# Reading a minibinder interface, mutation by mutation

The starting design is a 93-residue minibinder that lays its first and third helices against a mostly helical surface of its target, an Immunity protein 30 domain-containing protein from Acetivibrio clariflavus. Every structure here is computed, and every change in binding is a prediction rather than a measurement.

Target sequence: MDVNTYIKDLQKNKLLRTQEECEAFDNALEKLLNYQSKEILEDLFLVFDDSAKEEEVMFGLIHFLEDYEMNTYLNGLAKSLPKMLQNAKEWVLILNKRILNSEQYRNAYAEIIKVMEEQYKKLIINLMNEIKLDNPKKFESLVNDFISKIG

Starting binder sequence: PPFVPRSDRKKYENLLKMARDLYEENYGPLSEEDLKIMKSVAAKLFLENKETLKQMNDDGGYGGNPLLKHLVGKVVRQVVKEARKAIEEAKAQ

Computed backbone of the complex, before any changes:
Amino acid sequence: MDVNTYIKDLQKNKLLRTQEECEAFDNALEKLLNYQSKEILEDLFLVFDDSAKEEEVMFGLIHFLEDYEMNTYLNGLAKSLPKMLQNAKEWVLILNKRILNSEQYRNAYAEIIKVMEEQYKKLIINLMNEIKLDNPKKFESLVNDFISKIG
Amino acid sequence: PPFVPRSDRKKYENLLKMARDLYEENYGPLSEEDLKIMKSVAAKLFLENKETLKQMNDDGGYGGNPLLKHLVGKVVRQVVKEARKAIEEAKAQ
Repeated sequence: MDVNTYIKDLQKNKLLRTQEECEAFDNALEKLLNYQSKEILEDLFLVFDDSAKEEEVMFGLIHFLEDYEMNTYLNGLAKSLPKMLQNAKEWVLILNKRILNSEQYRNAYAEIIKVMEEQYKKLIINLMNEIKLDNPKKFESLVNDFISKIG
Repeated sequence: PPFVPRSDRKKYENLLKMARDLYEENYGPLSEEDLKIMKSVAAKLFLENKETLKQMNDDGGYGGNPLLKHLVGKVVRQVVKEARKAIEEAKAQ
């Protein structure tokens, strides 16, 4: 079983500084297609890094994660946020914007966050307010609705 | 600009649509001039990856094939990357 090998390949190549790193990153995602389990979700979320040089290649990880069942994906994201924020805040913002733009995902995310511990609610509320303030034309109503639902 | 045979046109158009959608989601609307650049990049990458891309259905589906979906997604992301860089380069001139 080489799941840990492929996860380590993602981690080793996550800065995407060369064509070789980009190819190894994509090849690792390809190998992981057979192993999309809940147990590796946090490891996958922690691959995001704001220092990555090829945004489009890193988007392959977004597409990979979004192929998980909706509630599995959203729970994994929420639980990984404290660690992701250390080095991947811009990617966290992108993921949350994508969730806000989907009514189904936005509502499911609100239900998940609503019953989580206070530290997670505070982190999410802070992130959502940052999204709202940065682009109120697009996100103000979506963020206000989301925050009202998490109580 | 690279030529895509008529028999492959629907699959090329699906690639272009997916790449345009991903680009505009991340970088905003493409101008007519920038779209010409993306069309050329998409044609080049279609031809370089034609064995993979011809496996798509004409309507853009994957027949439930997760490997095909992954490989097509990789080409889409590469079109977006190369188009962004070519557009940036054209604007620097």

On binder helix 1, L22 packs against the target's F59 and H63, and N26 also touches F59. Binder E25 forms a salt bridge with target R98, while binder Y27 hydrogen bonds to target E56.

Helix 3 runs along an acidic stretch of the target. At one end, binder L67 rests on target E30, K69 pairs with target D67, and K74 lies against target D26. Binder H70 nestles against the target's L29, E30 and L33 and hydrogen bonds to the backbone of D26. In the middle, binder R77 spans the target's E56, F59, G60 and H63. Farther along, binder V80, K81, R84 and K85 gather around the target's E54 and E56.

Each variant is built on the best design so far, called the reference, and compared with it. Mutations always refer to the binder.

## Contacts across both helices

The predicted outcome of E25L with L67A is a large loss of binding. The variant has no reliable docked pose, so only the old contacts can guide us. Leucine cannot replace E25's salt bridge to target R98, and alanine has less reach than L67 toward target E30. Either loss could be responsible, and neither mutation is kept.

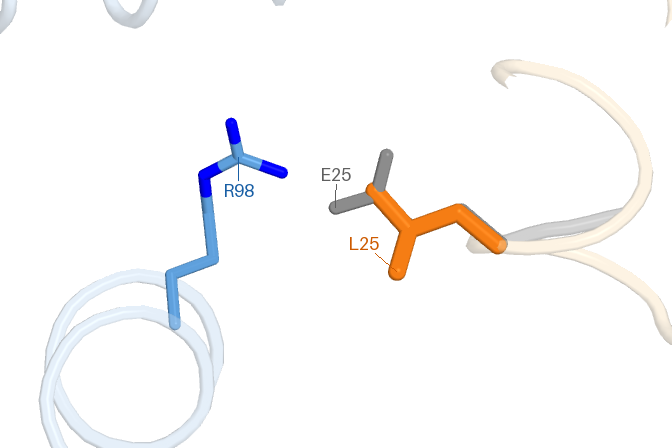
E25L near target R98, with the variant laid onto the reference pose; in the close-ups, the old side chain is gray, the new one orange and target residues blue. Only one of the repeated predictions is pictured each time, with dashes for its possible hydrogen bonds; the text goes by what most predictions agree on, which may be fewer bonds.

The L22F, K81A variant looks like a better binder than the reference in the prediction. F22 packs on the target's F59 and H63, as leucine did, but offers these rings a broad aromatic face. A81 keeps contact with target E56 and gives up the lysine's contact with E54. The ring is a plausible source of the gain, though this pair alone cannot show that. Both mutations enter the reference.

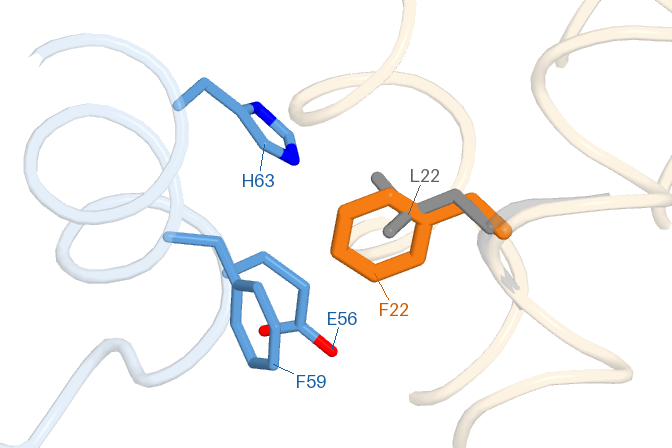
L22F beside target E56, F59 and H63.

## The middle of helix 3

Given K74E and R77Y, the variant is expected to fall far short of the reference in binding, and it finds no dependable pose. K74E puts a negative charge where lysine lay against the target's acidic D26. R77Y swaps a rigid ring for the flexible, positive side chain that spanned target E56, F59, G60 and H63 and hydrogen bonded to H63. Both changes plausibly hurt, and both are dropped.

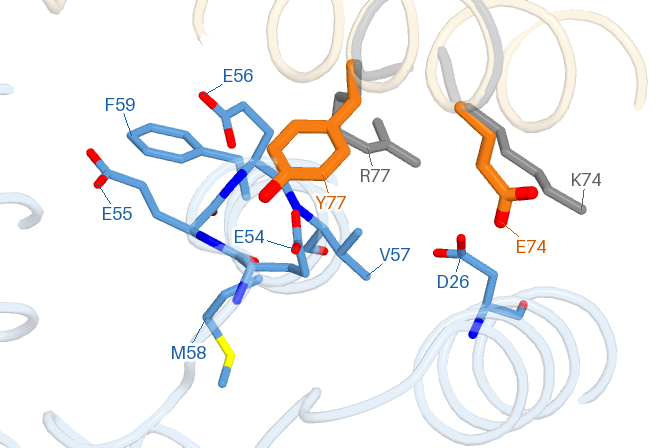
R77Y and K74E laid onto the reference pose, with target D26 and the stretch from E54 to F59.

For L71Y, the computed outcome is a loss of binding. L71 only grazes target E30, and the larger tyrosine makes no consistent contact with the target. So small a change in contacts does little to explain the result. Leucine stays.

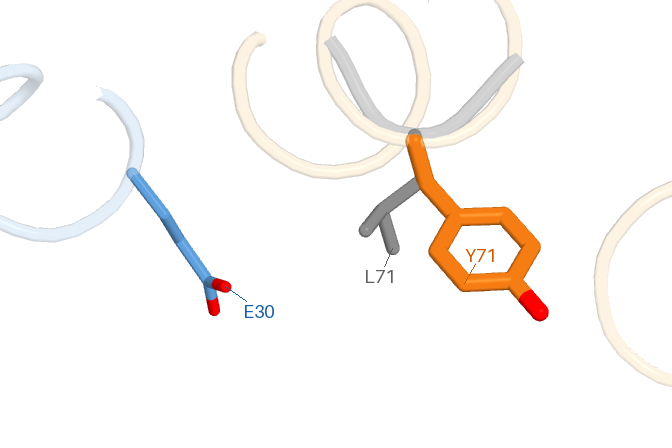
L71Y near target E30.

## Helix 1 against the target's F59 and H63

The F22L variant is modelled as a worse binder than the reference. The restored leucine still packs on target F59 and H63, so the difference presumably lies in how well it covers them. Because A81 remains in place, this reversal isolates position 22 and shows that the predictions prefer phenylalanine in its own right.

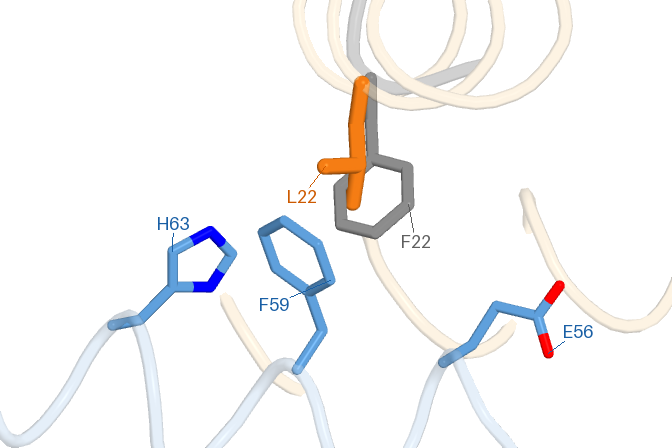
F22L with target E56, F59 and H63.

With F22I, predicted binding falls far below that of the reference. Isoleucine loses the packing on target F59 and merely brushes H63. It has the same atoms as leucine but branches closer to the backbone, which may keep its bulk from reaching the target's rings. Shape seems to matter as well as hydrophobicity, and F22 is retained.

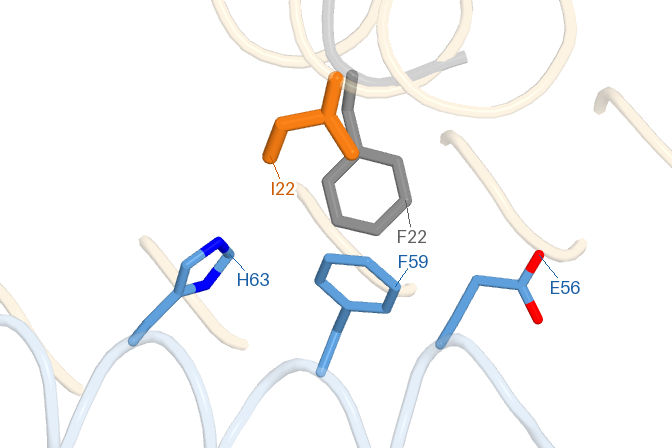
F22I with target E56, F59 and H63.

## Around the target's acidic residues

The outcome of L71K with V80Y is a large predicted loss of binding. K71, like leucine, only skims target E30. Y80 leaves valine's spot on target E56 to pack against and hydrogen bond with E55, and binder R77 gains a hydrogen bond to the backbone of E56.

Meanwhile, binder N26 loses target F59, Y27 loses its hydrogen bond to target E56, and R84 loses its salt bridge to that same glutamate. The bulky tyrosine may be displacing its neighbors, although K71 could share the blame. The reference is unchanged.

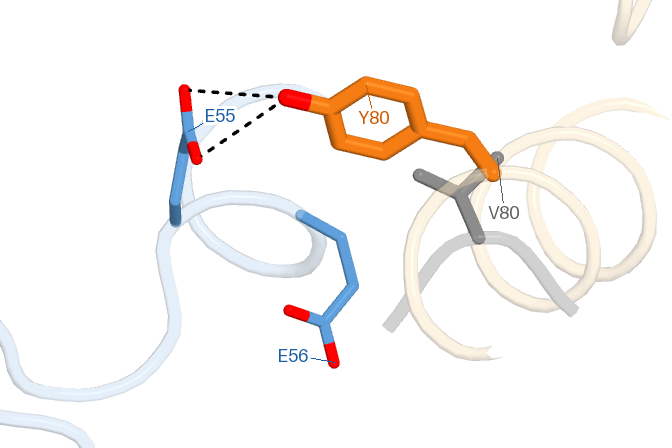
V80Y beside target E55 and E56.

The Y27E, R77G variant looks like a far worse binder in the model, with no trustworthy pose. Y27E replaces a hydrogen bond donor to target E56 with a like charge. R77G removes the whole side chain that lay across target E56, F59, G60 and H63, and glycine also tends to destabilize helices. The two effects cannot be separated, and neither mutation is carried forward.

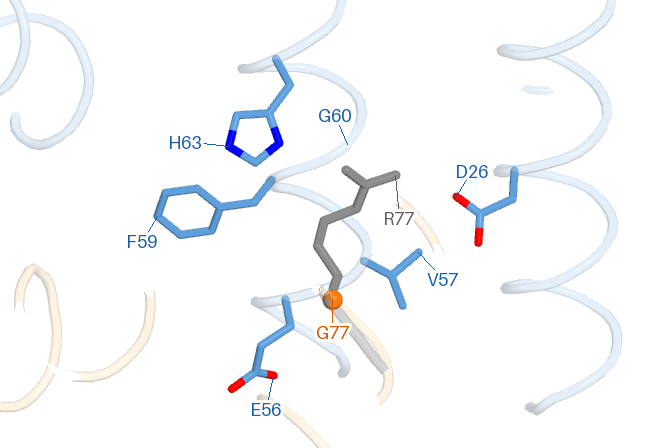
R77G laid onto the reference pose, with target D26, E56, V57, F59, G60 and H63.

Given K74R and K85D, the variant is expected to bind less well than the reference. R74 keeps the packing on target D26 and adds a hydrogen bond to its backbone and a salt bridge with E30. D85, however, loses the lysine's salt bridge to target E54 and brings negative charge to an acidic neighborhood. That reversal may outweigh the arginine's new contacts, but R74 is not tested alone. Both lysines stay.

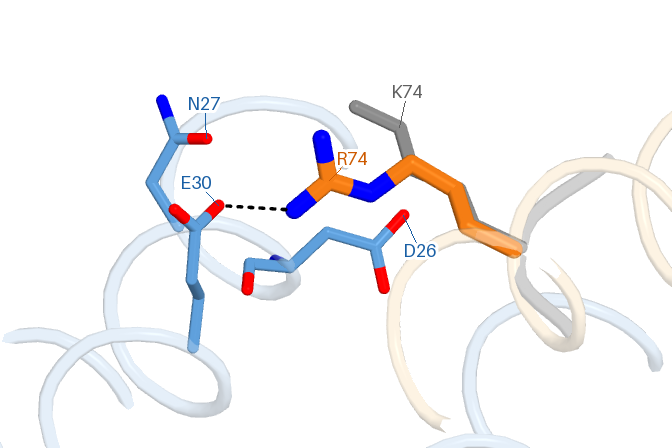
K74R with target D26, N27 and E30.

A81N brings no real change in predicted binding. Asparagine keeps the packing on target E56 and adds hydrogen bonds to E54 and E56, while binder F22 and R84 also come to rest on E56. The new hydrogen bonds may only repay the cost of taking these polar groups out of water. The reference keeps A81.

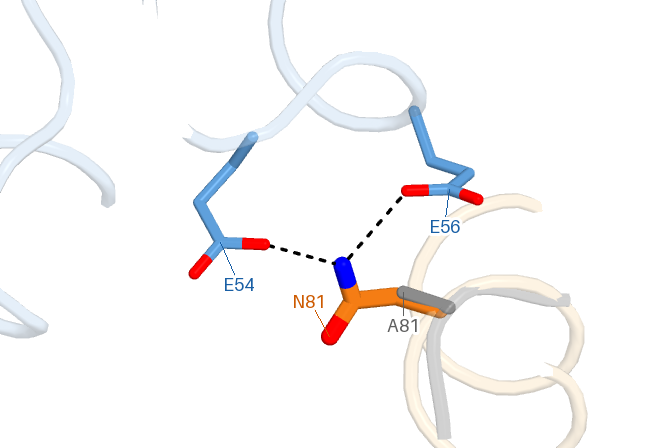
A81N beside target E54 and E56.

The V80R variant comes out of the prediction as a much worse binder. Arginine forms salt bridges with target E55 and E56, and binder R84 gains one with E55. But binder Y27 loses its hydrogen bond to target E56, and K85 its salt bridge to target E54. The Y27 bond also disappeared in the variant carrying V80Y, suggesting that a large residue at 80 disrupts this network even when its charge suits the target. Valine remains.

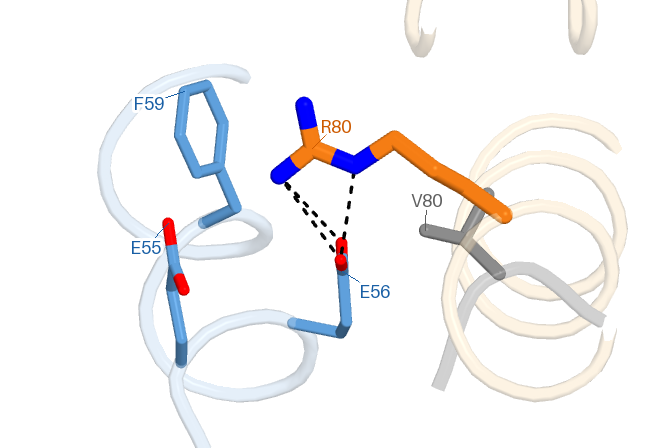
V80R with target E55, E56 and F59.

With R84Y, the variant is expected to trail the reference by a wide margin, and no convincing pose emerges. In the reference, R84 forms a salt bridge with target E56, which a neutral tyrosine cannot reproduce. As this is a single mutation, it is direct support for keeping the arginine, probably for both its charge and its reach.

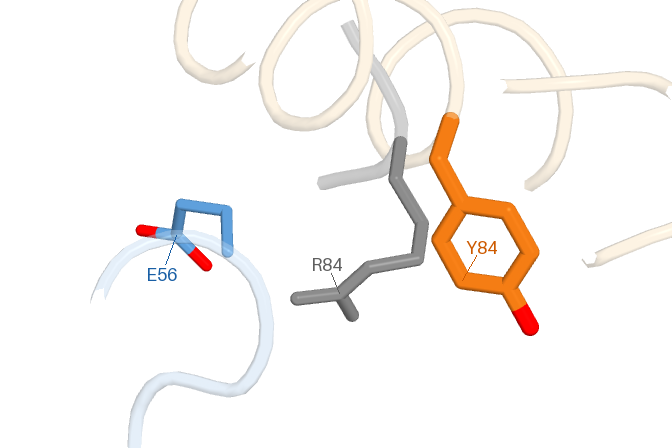
R84Y near target E56.

## Helix 1 and the target surface around F59

The computed outcome of N26Y is a gain in binding. Asparagine touched only target F59. Tyrosine keeps that contact, extends to target I94 and hydrogen bonds to target E55, although binder F22 no longer packs on H63. A ring tipped with a hydroxyl seems well suited to a hydrophobic patch with an acidic edge. Y26 joins the reference.

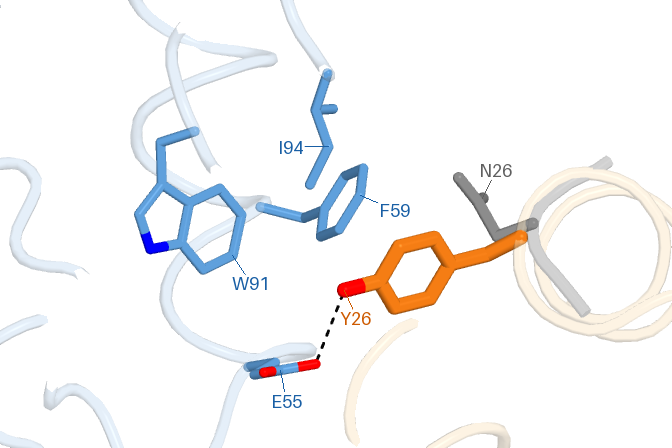
N26Y among target E55, F59, W91 and I94.

The Y26D variant looks like a far weaker binder than this new reference in the prediction. Aspartate still touches target F59 but loses both the packing on I94 and the hydrogen bond to E55. It also sets a negative charge near hydrophobic and acidic groups, a likely further cost. Y26 stays.

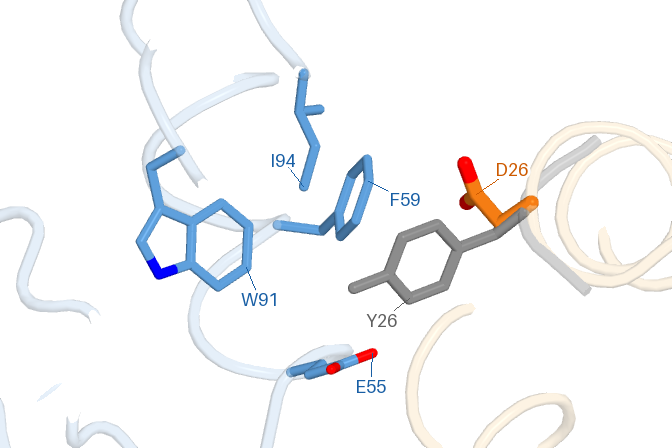
Y26D among target E55, F59, W91 and I94.

Given F22G and K69P, modelled binding falls far short of the reference, and the variant cannot be placed reliably on the target. Glycine removes the ring that packed on target F59, and proline removes the salt bridge to target D67. Both residues can also disturb a helix, so the damage may extend to the binder's own fold. Neither is adopted.

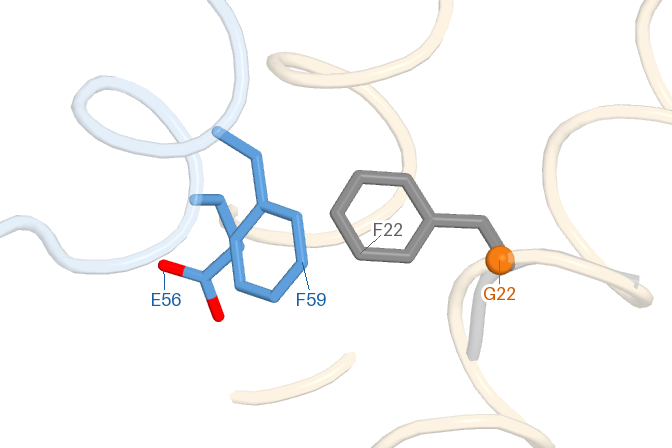
F22G laid onto the reference pose, with target E56 and F59.

## Along the face of helix 3

The outcome of H70F with A81M is a predicted gain in binding. F70 gives up histidine's hydrogen bond to the backbone of target D26 but keeps the packing on L29, E30 and L33, where a nonpolar ring should suit the leucines. M81 reaches target E54 as well as E56, and binder R84 gains a salt bridge with E54 and packing on E56. Either mutation, or both, could drive the improvement, and they enter the reference together.

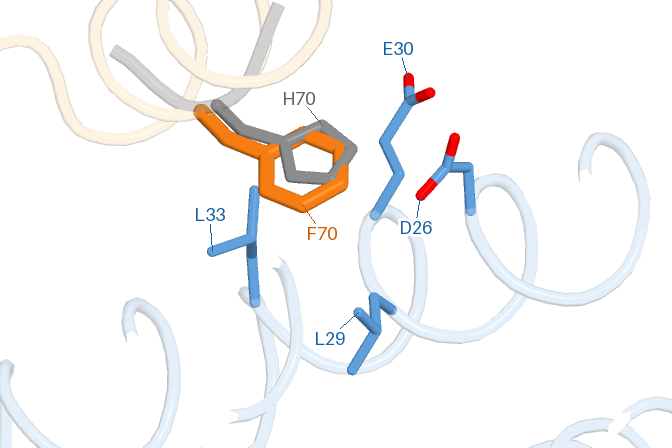
H70F with target D26, L29, E30 and L33.

The R77N, M81H variant is predicted to be a far worse binder than the reference. The shorter N77 packs on target E56 and hydrogen bonds to its backbone, but loses F59, G60 and H63. H81 stays on target E56 and hydrogen bonds to E54. Binder R84 and K85 lose their salt bridges to E54, and R84 its packing on E56. Losing the arginine's reach is a likely cause, though H81 may contribute. Both mutations are discarded.

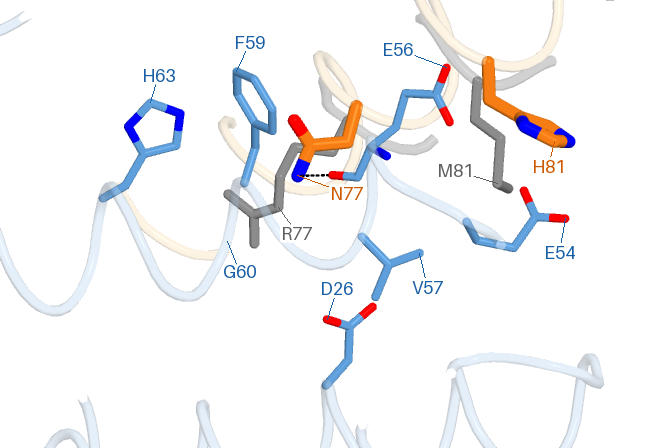
R77N and M81H with target D26, E54, E56, V57, F59, G60 and H63.

## What this target wants

The best design overall carries L22F, N26Y, H70F and A81M, with position 81 having passed from lysine through alanine to methionine. It has a confidently modelled interface and is predicted to bind far better than the starting design.

Final binder sequence: PPFVPRSDRKKYENLLKMARDFYEEYYGPLSEEDLKIMKSVAAKLFLENKETLKQMNDDGGYGGNPLLKFLVGKVVRQVVMEARKAIEEAKAQ

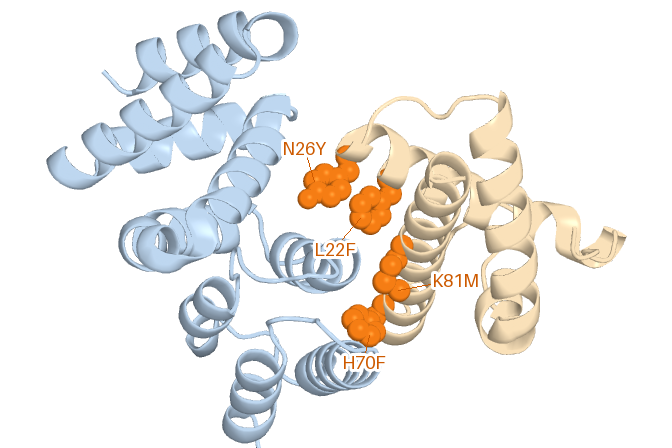
The whole final complex, with the target pale blue, the binder pale orange and the side chains that differ from the start shown as orange spheres.

The predictions favor aromatic side chains on binder helix 1: phenylalanine at 22 against target F59, and tyrosine at 26 reaching target F59, I94 and E55. Single mutations support both choices. On helix 3, they favor F70 against the target's leucines and M81 over its E54 and E56, though only as a pair.

Around the target's acidic residues, the predictions favor keeping binder R84, a compact valine at 80 and, with less direct evidence, Y27, K74 and K85. Binder R77 appears central, since every variant replacing it fares far worse, although each also carries a second mutation. The outlying salt bridges from binder E25 and K69 are likewise tested only alongside other changes.

The predictions argue against negative charges facing the target's acidic patches, large side chains at 80, tyrosine at 71, and glycine or proline in the contacting helices. Extra hydrogen bonds and salt bridges are not enough by themselves. The favored designs cover the target's hydrophobic patches while preserving the network around its E54 and E56.